Interviewer: The target is large ribosomal subunit protein bL9 from Actinomycetota: MQVILKQDVEKIGSRGEIVDVSRGYVRNFLVPRGLAEVATAAKMEEARREIQEAEERDRRMAERAGEVAATLNKSVITIEARTGEDERIFGSITPANIAQAIERARGIRLDRRRVKLDEPIRTLGTHQVPVQVHGEIEASVKVIVVPKL

The starting design is a 94-residue minibinder: GESGLSREEKREYVKELREQIQKYVRKMLAMGLTKALIRFLKALVKSLMPEAEEDEAKNEQFKQLEQELDNMGADEPPEKLEQTFEKQMDILAQ

In silico complex, binder last:
């Protein structure tokens, strides 16, 4: 009998995994404790559809990755920041801030984890920011941090 | 390496950089924010300066601008501050 695990179950599998176990184990242990649910044809079809949708998104990004990288390599993205003493800013600029700024300026949606900063940016001026677009395709975007007025 | 922007693409890139920053320089001058502008221009020099091993001529020119900015105070003429910004962009475009 196939079931979808709702939690990690030792010696059986991880949360979200479909596993084949005895009917007795399902009815007497897994389901009563909320550890699994029966993998009905409808639930298996939904899981399959989610996998297919994720694969389709990955394929489309791969097809676009070269174009996106070319655009980012030419891009200059401006971010306003409140200033502190000297060249420093109040707070910092994070990968999430940069991803959001890229989307605003170029309409390119990137997961913040694709923005490869070693440390948050804490100073005014220009910064070259590596971006992993998809797979092994990388780009570098120039970010200008300017005073917020 | 050898893969990078063409000369025309680099000129467009420097032009875009100049245009985006010039707006803020002009705005800060109009608001009388002389100390803040000097601070920003110093940060800009530091961020644009290449390593001496990469480009000794540009490195030296940027170092001269940094020294000039270090010697400026709140009473500097607006024209001198704008000239310093334009010098940075001219060096970058070389």
């Amino acid at each position: 009998m196939q079931v979808i695990l709702k939690q990690d179950v030792e010696k059986i599998g991880s949360r979200g995994e479909i596993v084949d176990v005895s009917r007795g184990y399902v009815r007497n242990f897994l389901v009563p404790r909320g550890l699994a649910e029966v993998a009905t044809a409808a639930k298996m079809e939904e899981a399959r559809r989610e996998i297919q949708e994720a694969e389709e998104r990955d394929r489309r990004m791969a097809e676009r990755a070269g174009e996106v990288a070319a655009t980012l390599n030419k891009s200059v993205i401006t971010i306003e920041a409140r200033t502190g003493e000297d060249e420093r800013i109040f707070g910092s600029i994070t990968p999430a801030n940069i991803a959001q700024a890229i989307e605003r300026a170029r309409g390119i949606r990137l997961d913040r984890r694709r923005v490869k900063l070693d440390e948050p940016i804490r100073t005014l001026g220009t910064h070259q920011v590596p971006v992993q677009v998809h797979g092994e395709i990388e780009a570098s975007v120039k970010v200008i941090v300017v005073p917020k007025l | 390496g050898e893969s990078g922007l063409s000369r025309e693409e680099k000129r467009e890139y420097v032009k875009e950089l100049r245009e985006q920053i010039q707006k803020y320089v002009r705005k800060m001058l109009a608001m009388g924010l002389t100390k803040a502008l000097i601070r920003f221009l110093k940060a800009l020099v530091k961020s644009l300066m290449p390593e001496a091993e990469e480009d000794e001529a540009k490195n030296e020119q940027f170092k001269q601008l940094e020294q000039e900015l270090d010697n400026m105070g709140a009473d500097e003429p607006p024209e001198k501050l704008e000239q310093t910004f334009e010098k940075q962009m001219d060096i970058l475009a070389q």

Where do they meet?

Designer: Binder helix 1 lies along target strand residues V76, T78, I144 and V146, reaching L149. Helix 2 meets the target's acidic D86 and E87 and the stretch from L124 to T126. All structures and outcomes here are computed, with each design judged at its predicted interface, and none is measured.

Interviewer: The first round pairs F40L and L44N in helix 2. F40 rests on target L124, V146 and P147, while L44 grazes G125 and T126. What happens to binding?

Designer: It likely drops sharply, and no reliable pose emerges. Removing a ring and making its neighbor polar may weaken the hydrophobic face.

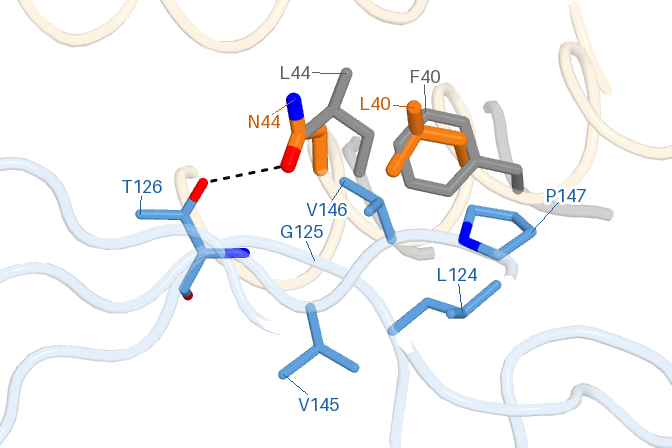
F40L and L44N near target L124, V146 and P147, with old side chains gray, new ones orange and target residues blue. Here and below, any dashes link polar atoms that lie close in one sampled model; the text follows the consensus of the predictions, so the two can differ.

Interviewer: Do L33I, in a loop skimming target L149, and L44K undermine the starting design?

Designer: Yes, badly, in the prediction, which again settles on no pose. Both rounds replace L44 with something polar, so that leucine may support the fold or the interface.

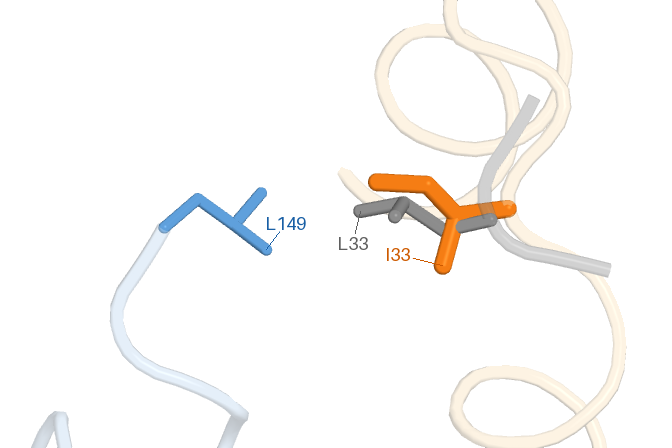
L33I near target L149, laid onto the earlier design's pose.

Interviewer: Evaluate L5M with Y24F. Loop residue L5 brushes target N73. Y24, in helix 1, hydrogen-bonds to target E80 and leans on V146 and L149.

Designer: Predicted affinity falls steeply, with no dependable pose. Phenylalanine keeps the bulk without the hydroxyl, perhaps a poor fit beside an acid, though L5M could contribute.

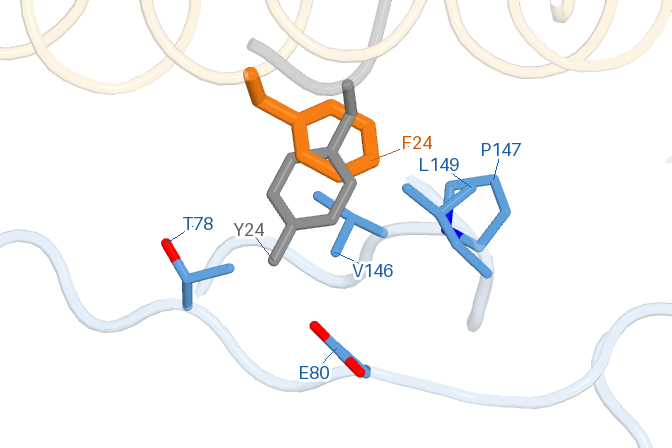
Y24F near target E80, V146 and L149.

Interviewer: In helix 2, K46 forms a salt bridge with target E87, and L48 touches T126. What happens with K46M and L48M?

Designer: Binding likely stays put, so the starting design remains the current lead. The bridge disappears and M48 hardly reaches T126, suggesting that neither contact contributes much.

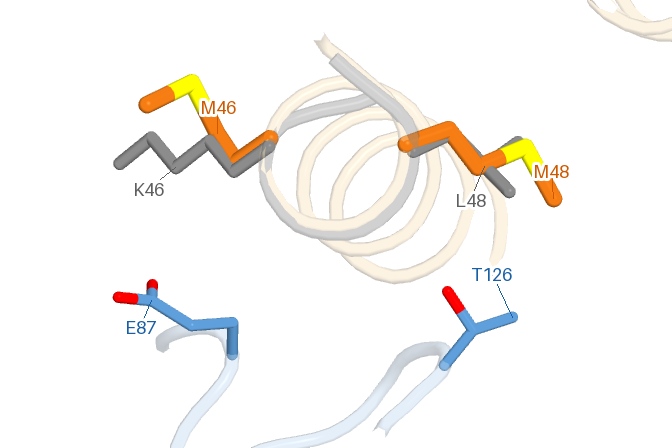
K46M and L48M near target E87 and T126.

Interviewer: K27 and M28, in helix 1, both lie against target L149. Do K27R and M28I undermine the current lead?

Designer: Yes, they are predicted to. R27 trades L149 for a salt bridge with target E80, I28 keeps L149, and binder L48 loses T126. The new bridge apparently cannot offset the altered packing.

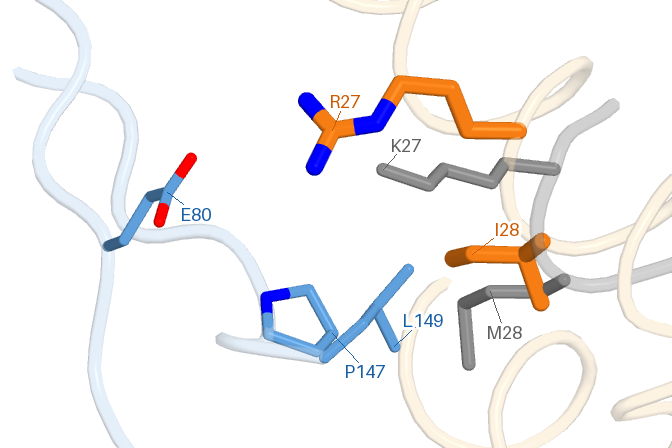
M28I and K27R near target E80, P147 and L149.

Interviewer: Evaluate Y24H alone, replacing the tyrosine bonded to target E80.

Designer: Predicted affinity increases, and this becomes the current lead. H24 gives up E80, keeps V146 and L149, and adds packing on P147 and a hydrogen bond to its backbone. A smaller side chain may settle more easily here.

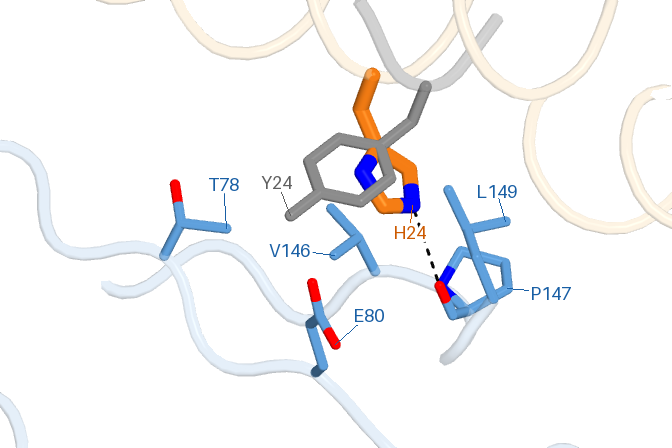
Y24H near target E80, V146, P147 and L149.

Interviewer: G1's backbone hydrogen-bonds to target N73 and S140, and M28 now covers P147 and L149. What happens with G1R and M28Q?

Designer: Binding likely goes down. R1 finds no lasting partner, and Q28 retains only L149. Either loss could matter, and polar glutamine seems less suited to that nonpolar patch.

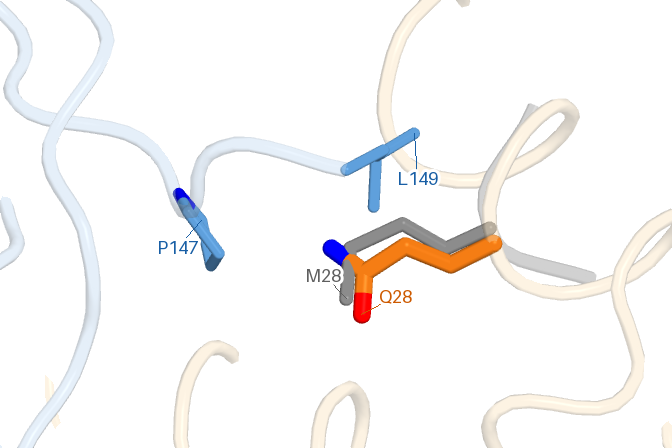
M28Q near target P147 and L149.

Interviewer: In helix 2, R39 hydrogen-bonds to the backbone of target G84 and touches D86, while E51 has no stable contact. Do R39I and E51Q undermine the current lead?

Designer: No, they are predicted to build on it, and both carry forward. I39 keeps D86, Q51 stays free, and binder A43 loses target E87. These contacts don't explain the gain or reveal which edit supplies it.

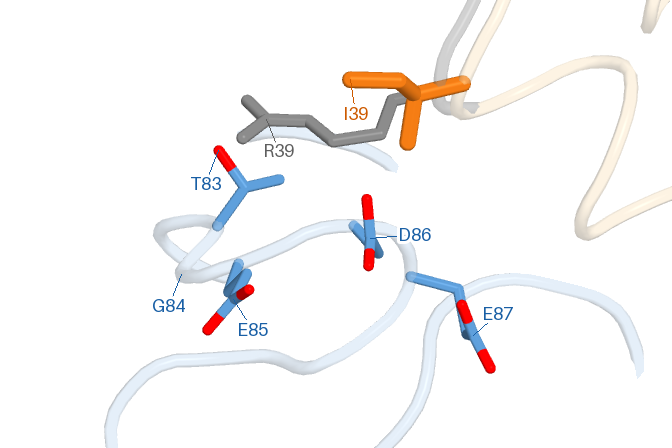
R39I near target G84, D86 and E87.

Interviewer: Evaluate S3Q with S47L. Loop residue S3 has no steady partner. S47, in helix 2, nestles against target G125 and T126, hydrogen-bonding to T126 through both backbone and side chain.

Designer: Predicted affinity plunges, and no convincing pose remains. Leucine lacks the hydroxyl and probably crowds a close approach to the target backbone.

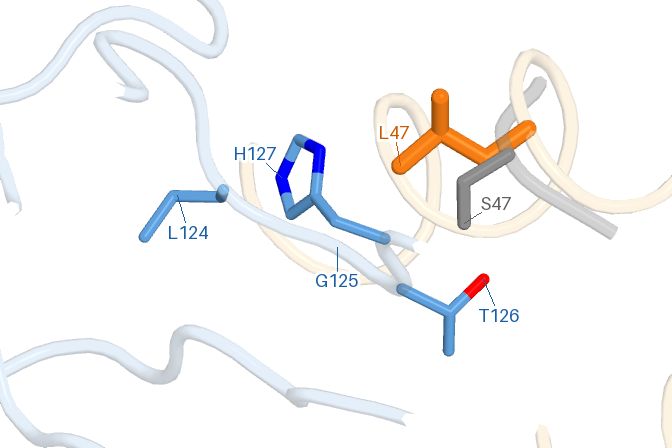
S47L near target G125 and T126.

Interviewer: What happens with I39V and F40Y? I39 touches target D86, and F40 sits on L124, V146 and P147.

Designer: Binding likely goes down, although both keep their partners. Valine offers less surface and tyrosine brings a hydroxyl to a nonpolar patch, so either might be responsible.

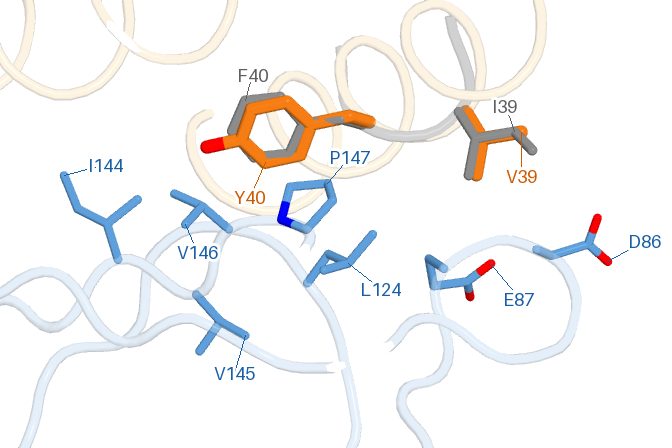
F40Y and I39V near target D86, L124, V146 and P147.

Interviewer: Do F40M and S47G, replacing that same ring and the serine on target T126, undermine the current lead?

Designer: Yes, the predicted loss is large. M40 lets go of target L124, and G47 only grazes T126, without the hydrogen bonds. Binder I39 picks up target E87, but two likely anchors have loosened together.

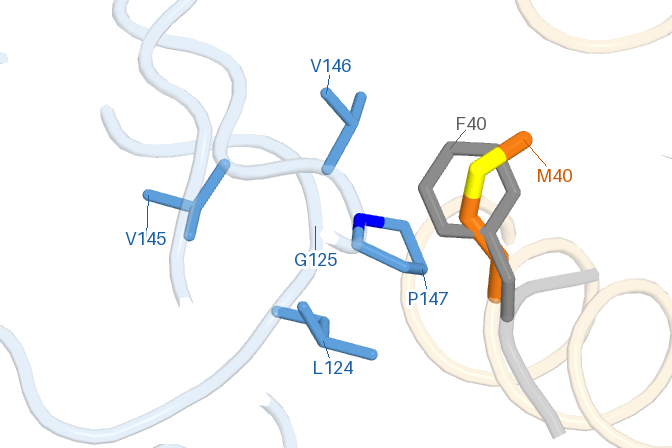
F40M near target L124, V146 and P147.

Interviewer: Evaluate Y13F with I39L. Y13, in helix 1, lies on target V76 and K142 and hydrogen-bonds to the latter. I39 still meets D86.

Designer: Predicted affinity decreases. F13 adds target K74 but loses the hydrogen bond, while L39 keeps D86. The missing hydroxyl or the different branching at 39 could explain it.

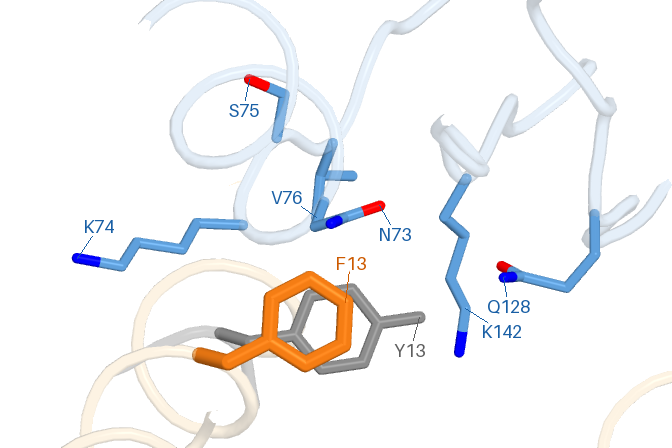
Y13F near target K74, V76 and K142.

Interviewer: What happens with S3E, at that free loop position, and H24A, removing the ring against target V146, P147 and L149?

Designer: Binding likely stays put, and the current lead stands. E3 finds no partner, A24 touches only V146, and binder Y13 loses its bond to target K142. Histidine's contacts seem dispensable, so its advantage may have come from shedding tyrosine's bulk.

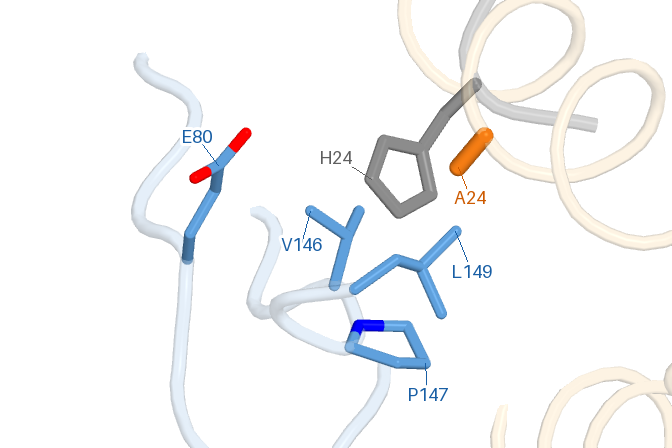
H24A near target V146, P147 and L149.

Interviewer: In helix 1, E16 touches target V76 and forms a salt bridge with R106, while K27 lies on L149. Do E16K and K27D undermine the current lead?

Designer: Yes, according to the prediction. K16 loses both partners and merely brushes target K74, while D27 keeps L149. The reversals plausibly put like charges together, K16 near target R106 and D27 near E80.

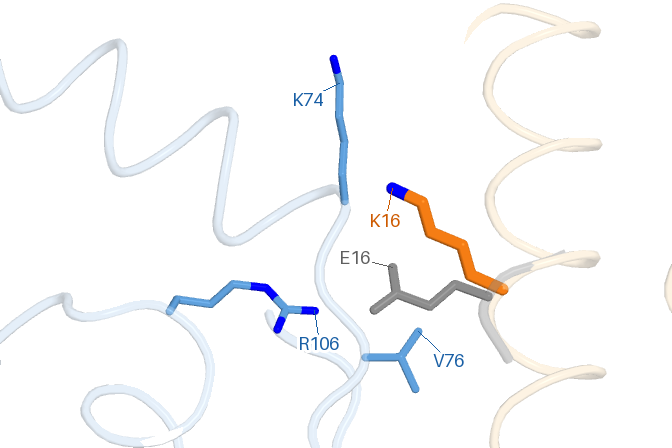
E16K near target K74, V76 and R106.

Interviewer: Evaluate A43G alone. This helix 2 alanine rests on target L124.

Designer: Predicted affinity decreases. G43 only skims target E87, L124 and G125, and small gains elsewhere don't compensate. The methyl group probably fills a tight gap, and glycine also tends to destabilize helices.

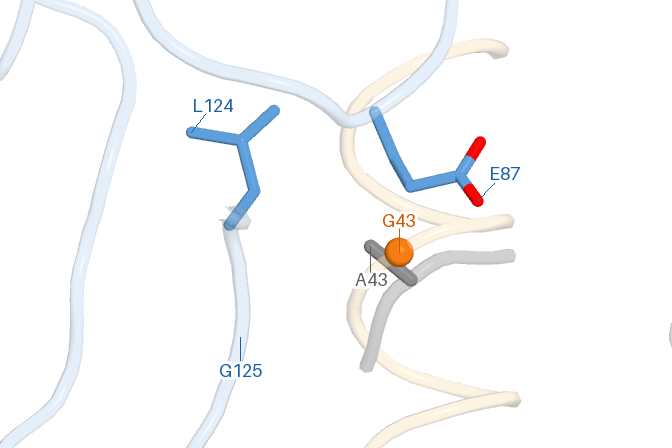
A43G near target E87, L124 and G125.

Interviewer: L17, in helix 1, spans target V76 and I144. What happens with L17A plus I39Y, at the D86 contact?

Designer: Binding likely goes down. Y39 keeps D86 and adds packing and a backbone hydrogen bond at target E85. But A17 loses I144, and binder M28 slips off target L149. Lost hydrophobic packing may outweigh the additions.

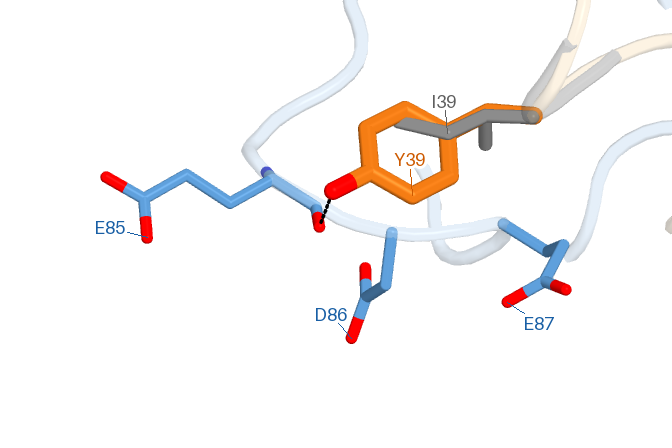
I39Y near target E85, D86 and E87.

Interviewer: I21, in helix 1, also meets target I144, while A36, in helix 2, has no regular partner. Do I21A and A36Q undermine the current lead?

Designer: No, they are predicted to build on it, and both are kept. A21 just grazes I144, and Q36 brushes target L149. Binder Y13 loses its K142 bond, but E12 gains target K74, L17 gains T126, and E16 hydrogen-bonds to V76's backbone. Less bulk may let helix 1 reseat, though neither edit is tested alone.

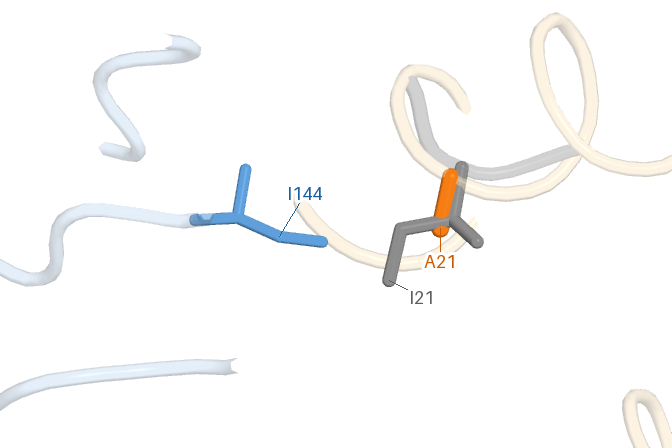
I21A near target I144.

Interviewer: Evaluate E2L, at a loop position without steady contacts, together with A43G, again removing the methyl on target L124.

Designer: Predicted affinity decreases. L2 scarcely reaches target Q128, G43 loosens as before, and binder E16 and S47 each lose a hydrogen bond. This matches the earlier result for A43G alone.

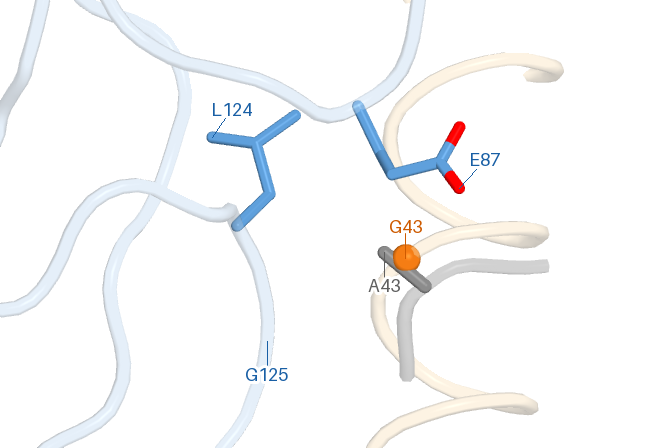
A43G near target E87, L124 and G125.

Interviewer: Which design comes out best overall?

Designer: The one carrying I21A, Y24H, A36Q, R39I and E51Q. It is predicted to bind far better than the start, with a confidently modelled interface: GESGLSREEKREYVKELREQAQKHVRKMLAMGLTKQLIIFLKALVKSLMPQAEEDEAKNEQFKQLEQELDNMGADEPPEKLEQTFEKQMDILAQ

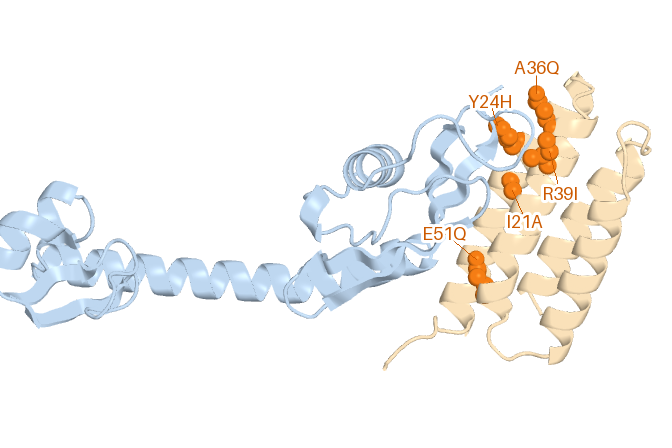
The final complex, with the target pale blue, the binder pale orange and side chains changed from the start as orange spheres.

Interviewer: What does this target want from a binder?

Designer: On helix 1, the predictions favor Y13 and hydrophobic L17 over target V76, acidic E16 facing R106, Q20 hydrogen-bonding to V76 and T78, and M28 covering P147 and L149. Position 24 suits histidine or alanine, and alanine at 21 works alongside Q36.

On helix 2, they favor I39 along the target's acidic loop, F40 on V146 and P147, A43 against L124, and a small hydroxyl side chain at 47 bonding to T126, which Q51 also reaches in the final model.

They argue against glycine at 43, the clearest case, and, from paired edits, against polar residues at 44, replacing F40 or S47, and reversing the charges at 16 and 27. Close fit appears to count for more than an extra salt bridge.